Designing a minibinder for a bacterial HigA family addiction module antidote protein

Target sequence: MRKHTPIHPGETLNEDFLKPLKMSARALAAHIDVPANRITRIVKGETAITADTAVRLEQAFGVSAKVWLGLQAQYELIKTLAATKGRKKIKPLLAA

Starting binder: MERELKMFIELFIEKKDRYLATMLFLNFAFDHVDPEEFLYFYRKFRRFARLYEKLQKRKEDEEEEEFEEEIEELEEELKEIFEELIEFIRSI

Here is the predicted structure of the unmutated complex.
């Protein structure tokens, strides 16, 4: 059974782009015309990356919006599965 | 895919454009592998990129000869990561 810790897209943004480029969250925010606290909250993993931010990051870094959103979706899915581990299972409506 | 492999190696090792190489890796891998396998390859790539950058900085600051062998070993590891990814994609 394969188990992988999810990666929040803010970790990707910070660890793979901002830190290596020595760019602050404020500088990025100014460059892509968003409030600075939007970027800092994403970097801290406190808020989700939205489609609007993902599109702006694609323009800035060339990493596709779907990569940013896919990381976000995978992160949320893994967290939800962990948080609902004891929940009563829902019966399938369709038999395979 | 062979063209993408050559381009990744060229950008990372020869041109030392790690930013562009990382961008291309993320876009390529995400398009070709499902999310679980994407995380596996992305984690390997991130570990390599962090180590390679640290060794390159130390090579610039300290003795070049000792770190040059370590750097060459990591460059071979990068090629192995991409080869594993390509083989995985072909197996689907």
């Amino acid at each position: 059974m394969r188990k992988h810790t999810p990666i929040h897209p803010g970790e990707t943004l910070n660890e793979d782009f901002l830190k290596p480029l020595k760019m602050s969250a404020r500088a990025l925010a100014a460059h892509i015309d968003v409030p600075a606290n939007r970027i800092t909250r994403i970097v801290k993993g406190e808020t989700a990356i939205t489609a609007d931010t993902a599109v702006r990051l694609e323009q800035a870094f060339g990493v596709s919006a779907k990569v940013w959103l896919g990381l976000q979706a995978q992160y949320e899915l893994i967290k939800t599965l962990a948080a609902t581990k004891g929940r009563k299972k829902i019966k399938p409506l369709l038999a395979a | 895919m062979e063209r993408e492999l050559k381009m990744f190696i060229e950008l990372f090792i020869e041109k030392k454009d790690r930013y562009l190489a990382t961008m291309l890796f993320l876009n390529f891998a995400f398009d070709h592998v499902d999310p679980e396998e994407f995380l596996y390859f992305y984690r390997k790539f991130r570990r390599f990129a962090r180590l390679y950058e640290k060794l390159q900085k130390r090579k610039e600051d300290e003795e070049e000869e000792e770190f040059e062998e370590e750097i060459e070993e990591l460059e071979e590891e990068l090629k192995e990561i991409f080869e594993e990814l390509i083989e995985f994609i072909r197996s689907i």

All structures and binding changes here are computed, not measured, and reflect how a structure prediction model judges each variant's interface.

1. The binder edits L26I and F38W together are predicted to weaken binding, so the starting binder remains the best design so far. In it, L26 on helix 2 rests against the target's F17 and V63, while F38 on helix 3 grazes the target's L71. The model cannot place the variant with confidence. A branch near the backbone at 26 or a larger ring at 38 could spoil the fit, but the pair does not show which.

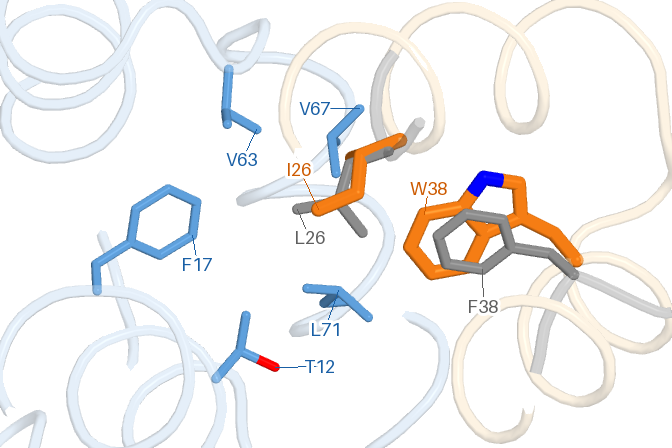
The edits L26I and F38W near the target's F17, V63 and L71, with old side chains in gray, new ones in orange and target residues in blue. In every panel, a dashed line is a polar contact in that particular model; the text follows the consensus of the predictions, so the two can differ.

2. With P35T and R43M, both on binder helix 3, computed binding stays about the same, and neither edit is kept. Threonine meets the target's Q74 as proline does. Methionine retains arginine's contact with the target's I7 but cannot supply its hydrogen bond to the backbone of the target's T5, which suggests that this bond is dispensable.

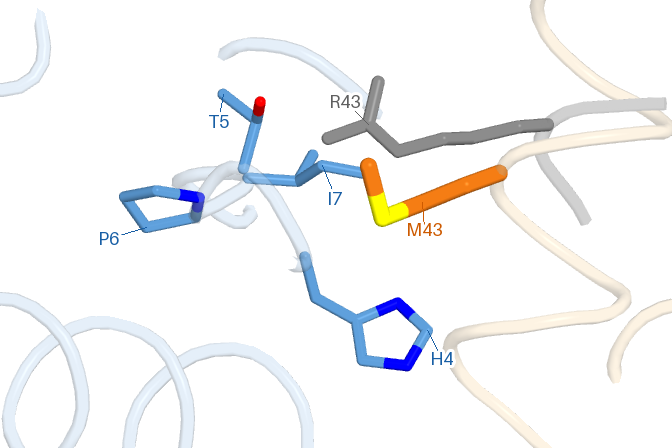
The edit R43M beside the target's T5, P6 and I7.

3. M23H makes the binder less likely to bind, by the model, and is dropped. M23, on helix 2, lies against the target's G62 and V63, and with histidine there is no reliable predicted arrangement. A rigid, polar ring may sit poorly in this close, largely nonpolar spot.

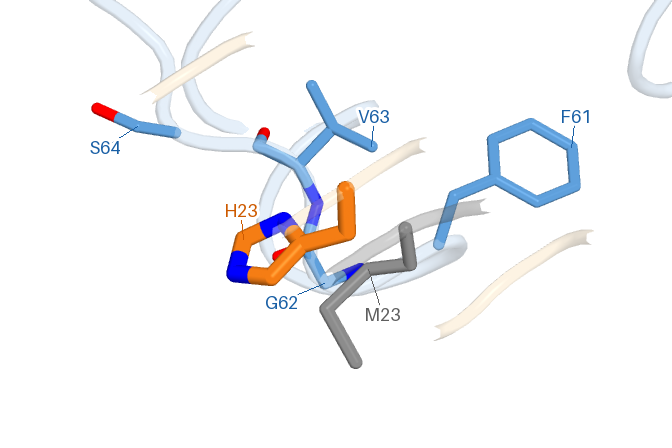
The edit M23H near the target's F61, G62 and V63.

4. R43Y leaves computed binding essentially unchanged and is not carried forward. Like methionine, the binder's new tyrosine keeps the contact with the target's I7 and gives up the hydrogen bond to T5. Position 43 apparently does not need a positive charge, perhaps because these side chains can all lay a nonpolar surface against I7.

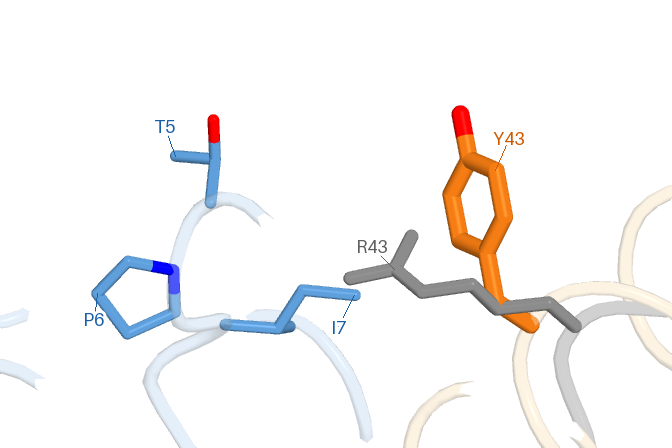
The edit R43Y beside the target's T5, P6 and I7.

5. F30V, on binder helix 2, is computed to be roughly neutral, so phenylalanine stays. Its ring covers the target's K66, V67 and G70, whereas the shorter valine reaches K66 and V67 but not G70. The binder's L26 also gains a contact with V67, and its P35 a backbone hydrogen bond to the target's Q74, which may offset the lost coverage.

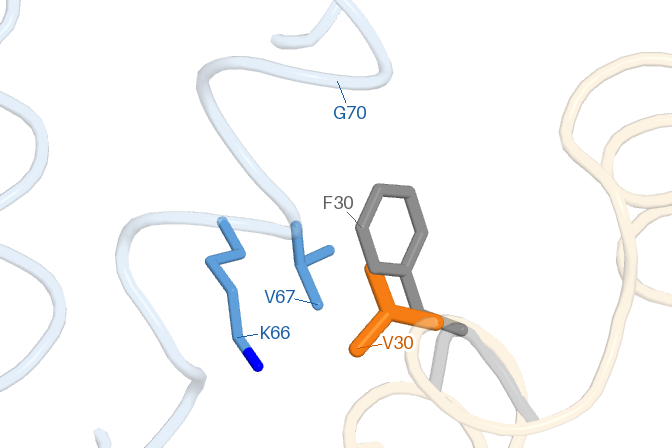
The edit F30V against the target's K66, V67 and G70.

6. Computed binding goes down with F30L, and the edit is discarded. The model no longer settles on a complex, so nothing can be said about how leucine meets the target's K66, V67 and G70. Since the smaller valine is tolerated, size and hydrophobicity alone do not explain this result. Shape may matter, but the contacts do not show how.

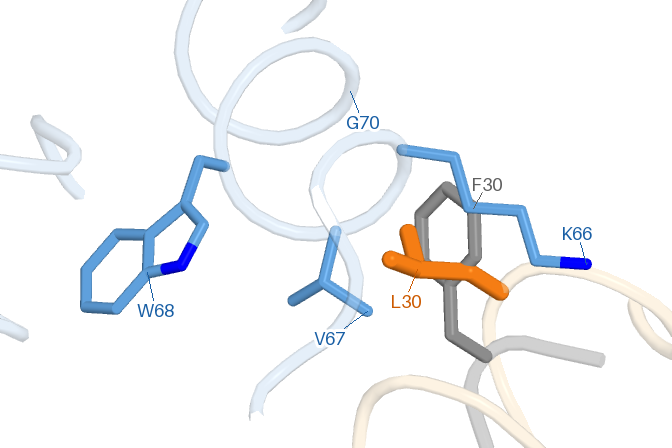
The edit F30L, with the variant laid onto the earlier design's pose, near the target's K66, V67 and G70.

7. E37D makes little difference to predicted binding and is not kept. The binder's E37, on helix 3, forms a salt bridge with the target's R2. Aspartate has the same charge on a shorter side chain and makes no lasting contact. A bridge to the end of the target's chain, probably flexible and exposed to water, seems to add little.

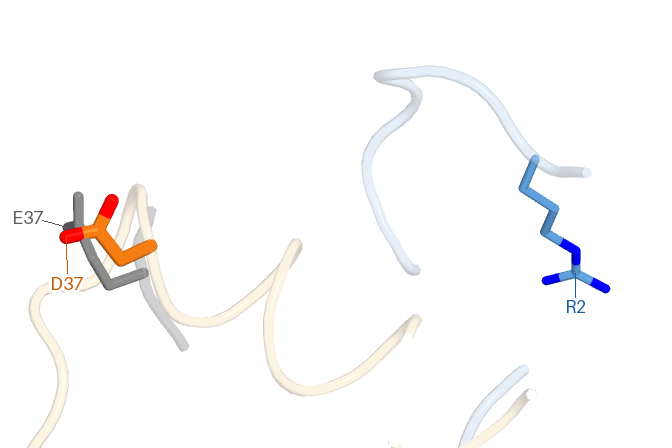
The edit E37D near the target's R2.

8. Y42W is computed to be unfavorable, and the starting binder is still the best design so far. Its Y42, on helix 3, fits against the target's I7, T12 and D16 and hydrogen bonds to T12 and D16. With tryptophan, the binder's placement becomes uncertain. The larger ring lacks tyrosine's hydroxyl and may be unable to satisfy those polar partners in the space available.

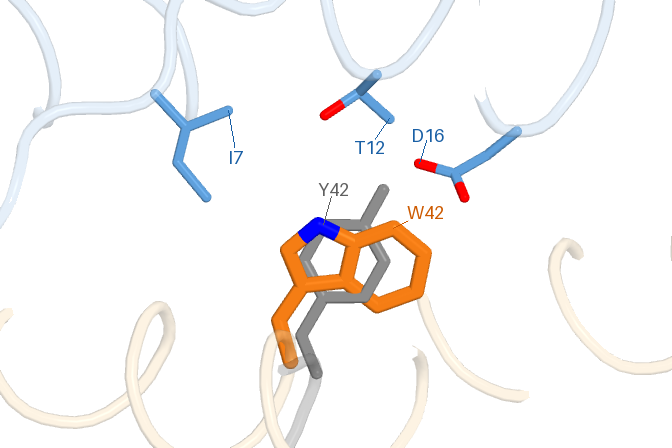
The edit Y42W among the target's I7, T12 and D16.

9. M23A and P35Q together are predicted to strengthen binding, and this variant becomes the best design so far. The binder's A23 keeps methionine's contact with the target's V63 but not with G62, and Q35 only brushes the target's Q74. The binder's Y19 also loses its contact with the target's F61 and its hydrogen bonds to the backbone of A60 and F61. Less bulk at 23 may let helix 2 settle differently, although neither edit can be credited alone.

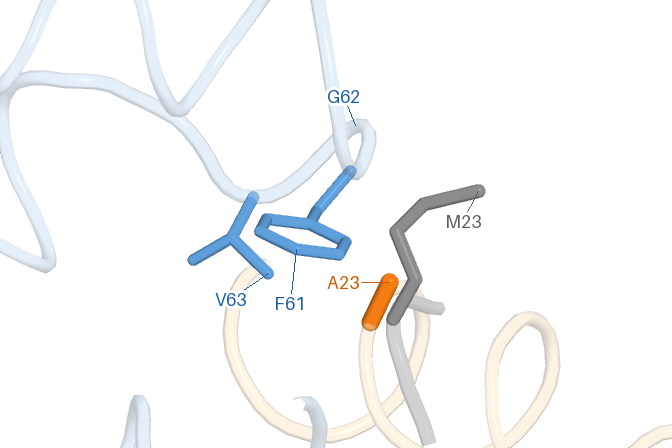
The edit M23A near the target's F61, G62 and V63.

10. With L26F and F38I, computed binding goes down sharply, and both edits are rejected. In the best design so far, L26 touches the target's V63 and F38 touches its L71, while the variant has no dependable placement. Both new residues are hydrophobic, so the trouble is more plausibly shape than polarity. As in variant 1, the effects of the two positions cannot be separated.

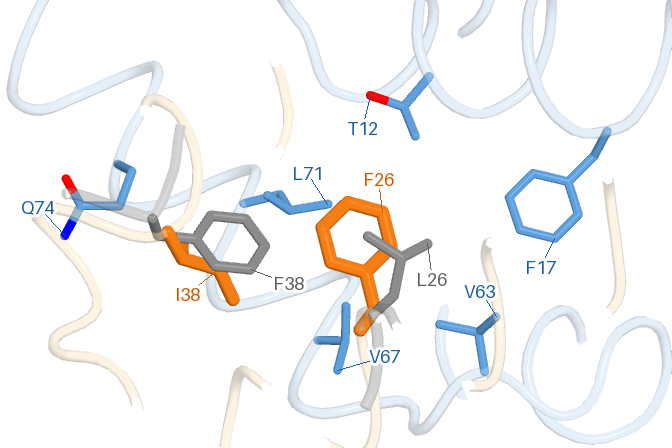
The edits L26F and F38I near the target's F17, V63 and L71.

11. The pair F30Y and F38L leaves the binder much less likely to bind, by the model, and is set aside. The original phenylalanines cover the target's K66, V67, G70 and L71, and without them the model finds no convincing complex. Tyrosine adds a hydroxyl that needs a partner, and leucine removes a flat ring. Either could be costly, though every variant so far that replaces F38 has lost ground.

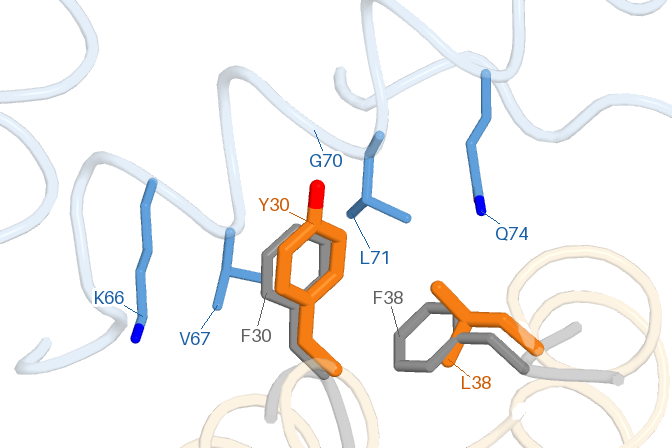
The edits F30Y and F38L near the target's K66, V67, G70 and L71.

12. T22S, on binder helix 2, is predicted to weaken binding, so threonine stays. T22 lightly touches the target's D16 and F17. Serine still meets F17, while the binder's F30 loses its contact with the target's K66. Threonine's methyl group may help seat the helix, but these modest shifts do not clearly explain the decline.

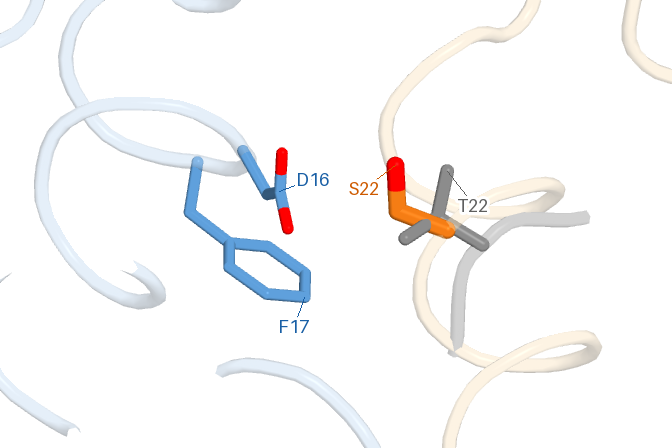
The edit T22S beside the target's D16 and F17.

13. Computed binding goes up by a large margin with Y19A, which gives a new best design so far. Before the edit, the binder's Y19 on helix 2 leans on the target's P20 and L21 and hydrogen bonds to the backbone of P20. Alanine gives up that bond and sits against the target's F17 and L21, and the binder's A23 now reaches F17 too. The likely reading is that tyrosine holds the helix away from this hydrophobic patch, and that a close fit is worth more than the hydrogen bond.

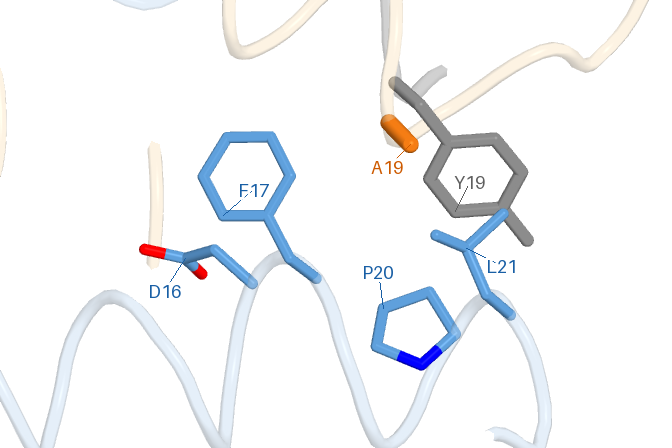
The edit Y19A near the target's F17, P20 and L21.

14. Y42H has no clear effect on computed binding and is not adopted. At this binder position, histidine keeps the contacts with the target's I7 and T12 and the hydrogen bond to T12, loses D16 and picks up L71. Taken with Y42W, this suggests that the site accepts a single ring able to hydrogen bond to T12 but has little room for a fused one.

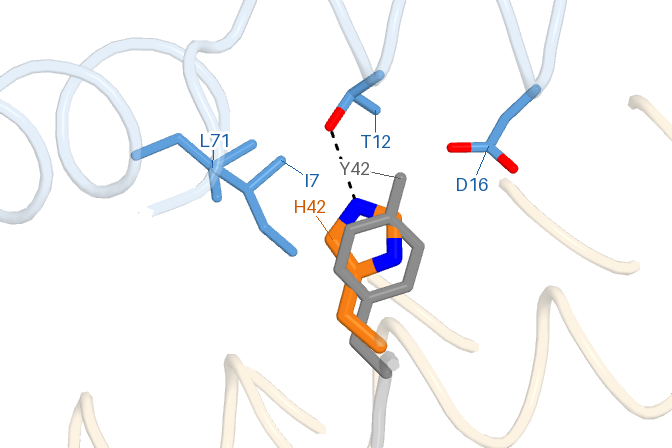
The edit Y42H among the target's I7, T12, D16 and L71.

15. A23V with R43L is computed to be unfavorable, and neither is carried forward. The binder's V23 adds the target's G62 and V63 to alanine's contact with F17. Its L43 keeps the target's I7 but loses arginine's hydrogen bonds to the backbone of T5 and P6. Because earlier replacements at 43 are tolerated, suspicion falls on valine, which is bulkier and less suited to a helix than alanine, but this variant does not isolate it.

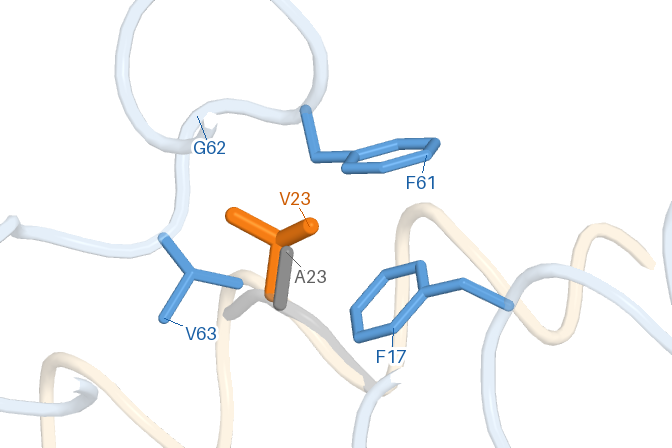
The edit A23V near the target's F17, G62 and V63.

16. Computed binding goes down when Q35P and E53F are made on binder helix 3, and both are dropped. In the best design so far, Q35 touches the target's Q74 and hydrogen bonds to the backbone of G70. Proline replaces these interactions with a hydrogen bond from its own backbone to Q74. E53 only skims the target's P20, and F53 finds no steady partner, so it may leave a hydrophobic ring exposed for no return.

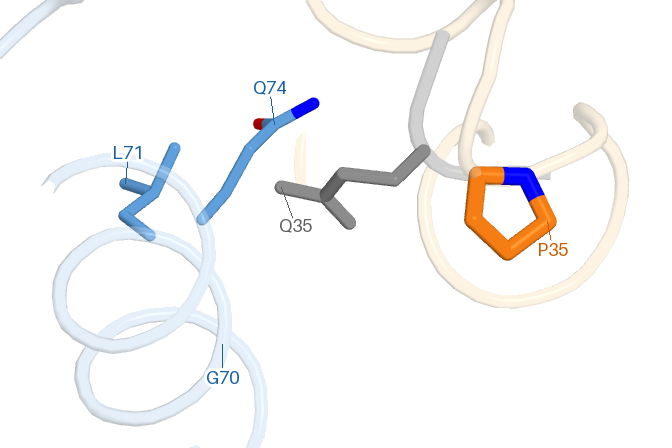
The edit Q35P near the target's G70, L71 and Q74.

17. Q35P paired with L74I is about as likely to bind as the best design so far, by the model, and is not kept. P35 again makes a backbone hydrogen bond to the target's Q74. The binder's own position 74, on helix 4, has no steady target contact as either leucine or isoleucine. Proline therefore seems tolerable at 35, which points tentatively to E53F as the problem in the previous variant.

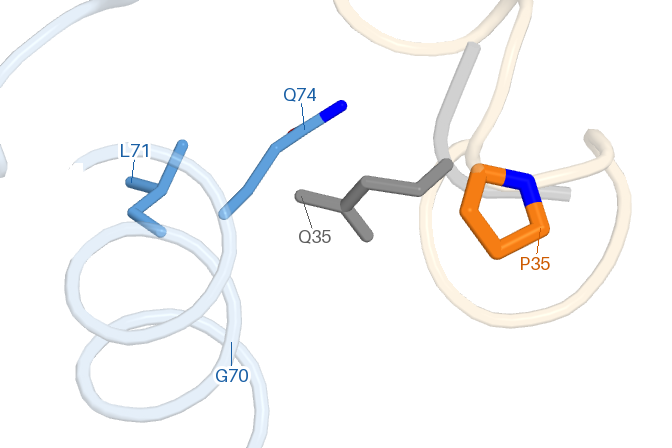
The edit Q35P beside the target's G70, L71 and Q74.

18. Q35I is predicted to strengthen binding, making this variant the best design so far. Isoleucine loses glutamine's hydrogen bond to the backbone of the target's G70 but stays against Q74, where it can cover the nonpolar part of that side chain. Farther along helix 3, the binder's R50 gains a salt bridge with the target's E11. The gain may come from the local fit, from a small shift of the helix, or from both.

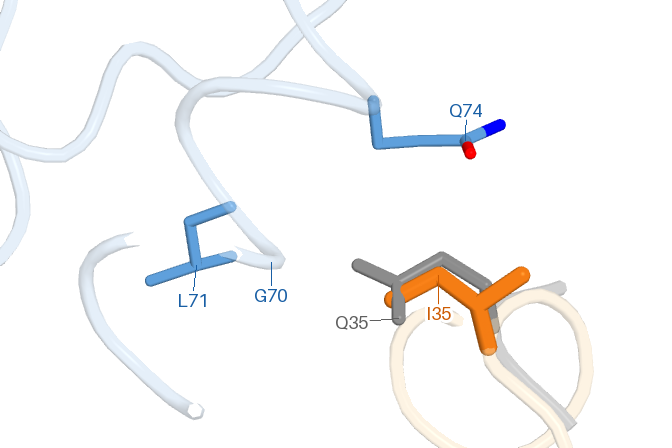
The edit Q35I near the target's G70, L71 and Q74.

19. R58I lowers computed binding and is discarded. Neither residue at this position on binder helix 3 makes steady contact with the target, so the effect appears indirect. The binder's R50 loses its salt bridge to the target's E11 and its contact with E15, although R46 gains a bridge to the target's D16. Removing a charge near the acidic patch or disturbing the helix could matter, but the contacts leave the cause open.

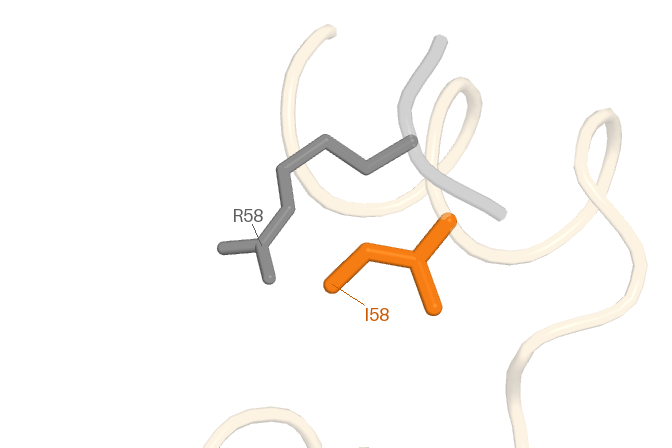
The edit R58I, with the old binder laid onto the new pose and no target residue close enough to be drawn.

The best design overall is variant 18, which differs from the start by Y19A, M23A and P35I. The model is confident in its interface and rates it far more likely to bind than the starting binder.

Final binder: MERELKMFIELFIEKKDRALATALFLNFAFDHVDIEEFLYFYRKFRRFARLYEKLQKRKEDEEEEEFEEEIEELEEELKEIFEELIEFIRSI

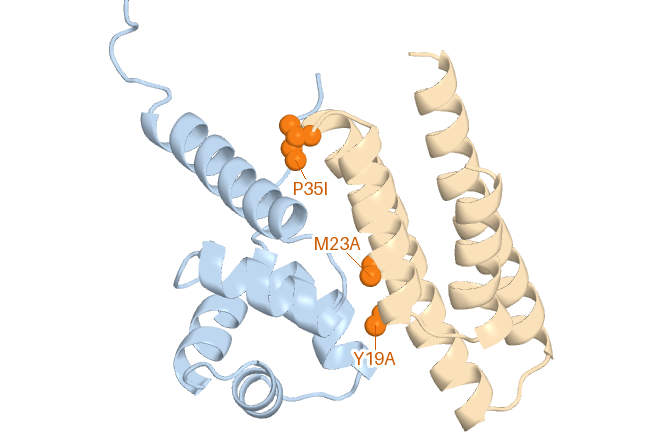
The whole final complex, with the target in pale blue, the binder in pale orange and the side chains that differ from the start as orange spheres.

Against this target, the predictions favor a binder whose helix 2 lies close to the hydrophobic patch formed by the target's F17, L21 and V63. That means alanine at binder position 19 and probably at 23, with T22 preferred over serine. They favor keeping the binder's L26 against the target's F17 and V63, and F38 against its L71, though these two were never edited alone. Binder position 30, over the target's K66 and V67, takes phenylalanine or valine. Nearby, the binder's N27 hydrogen bonds to the backbone of the target's G62 and S64, and D31 pairs with K66, but neither was tested.

On helix 3, the predictions favor isoleucine at 35 against the target's Q74, and tyrosine or histidine at 42 to hydrogen bond to its T12. Position 43 accepts arginine, methionine or tyrosine against the target's I7, and the salt bridge from E37 appears optional. The binder's R18, R46 and R50, also untested, complement the target's acidic D16 and E11.

The model's results argue against tyrosine at binder position 19, histidine at 23, leucine at 30 and tryptophan at 42. They also caution against replacing F38, or swapping the charged E53 and R58 for hydrophobic residues that have nothing on the target to cover.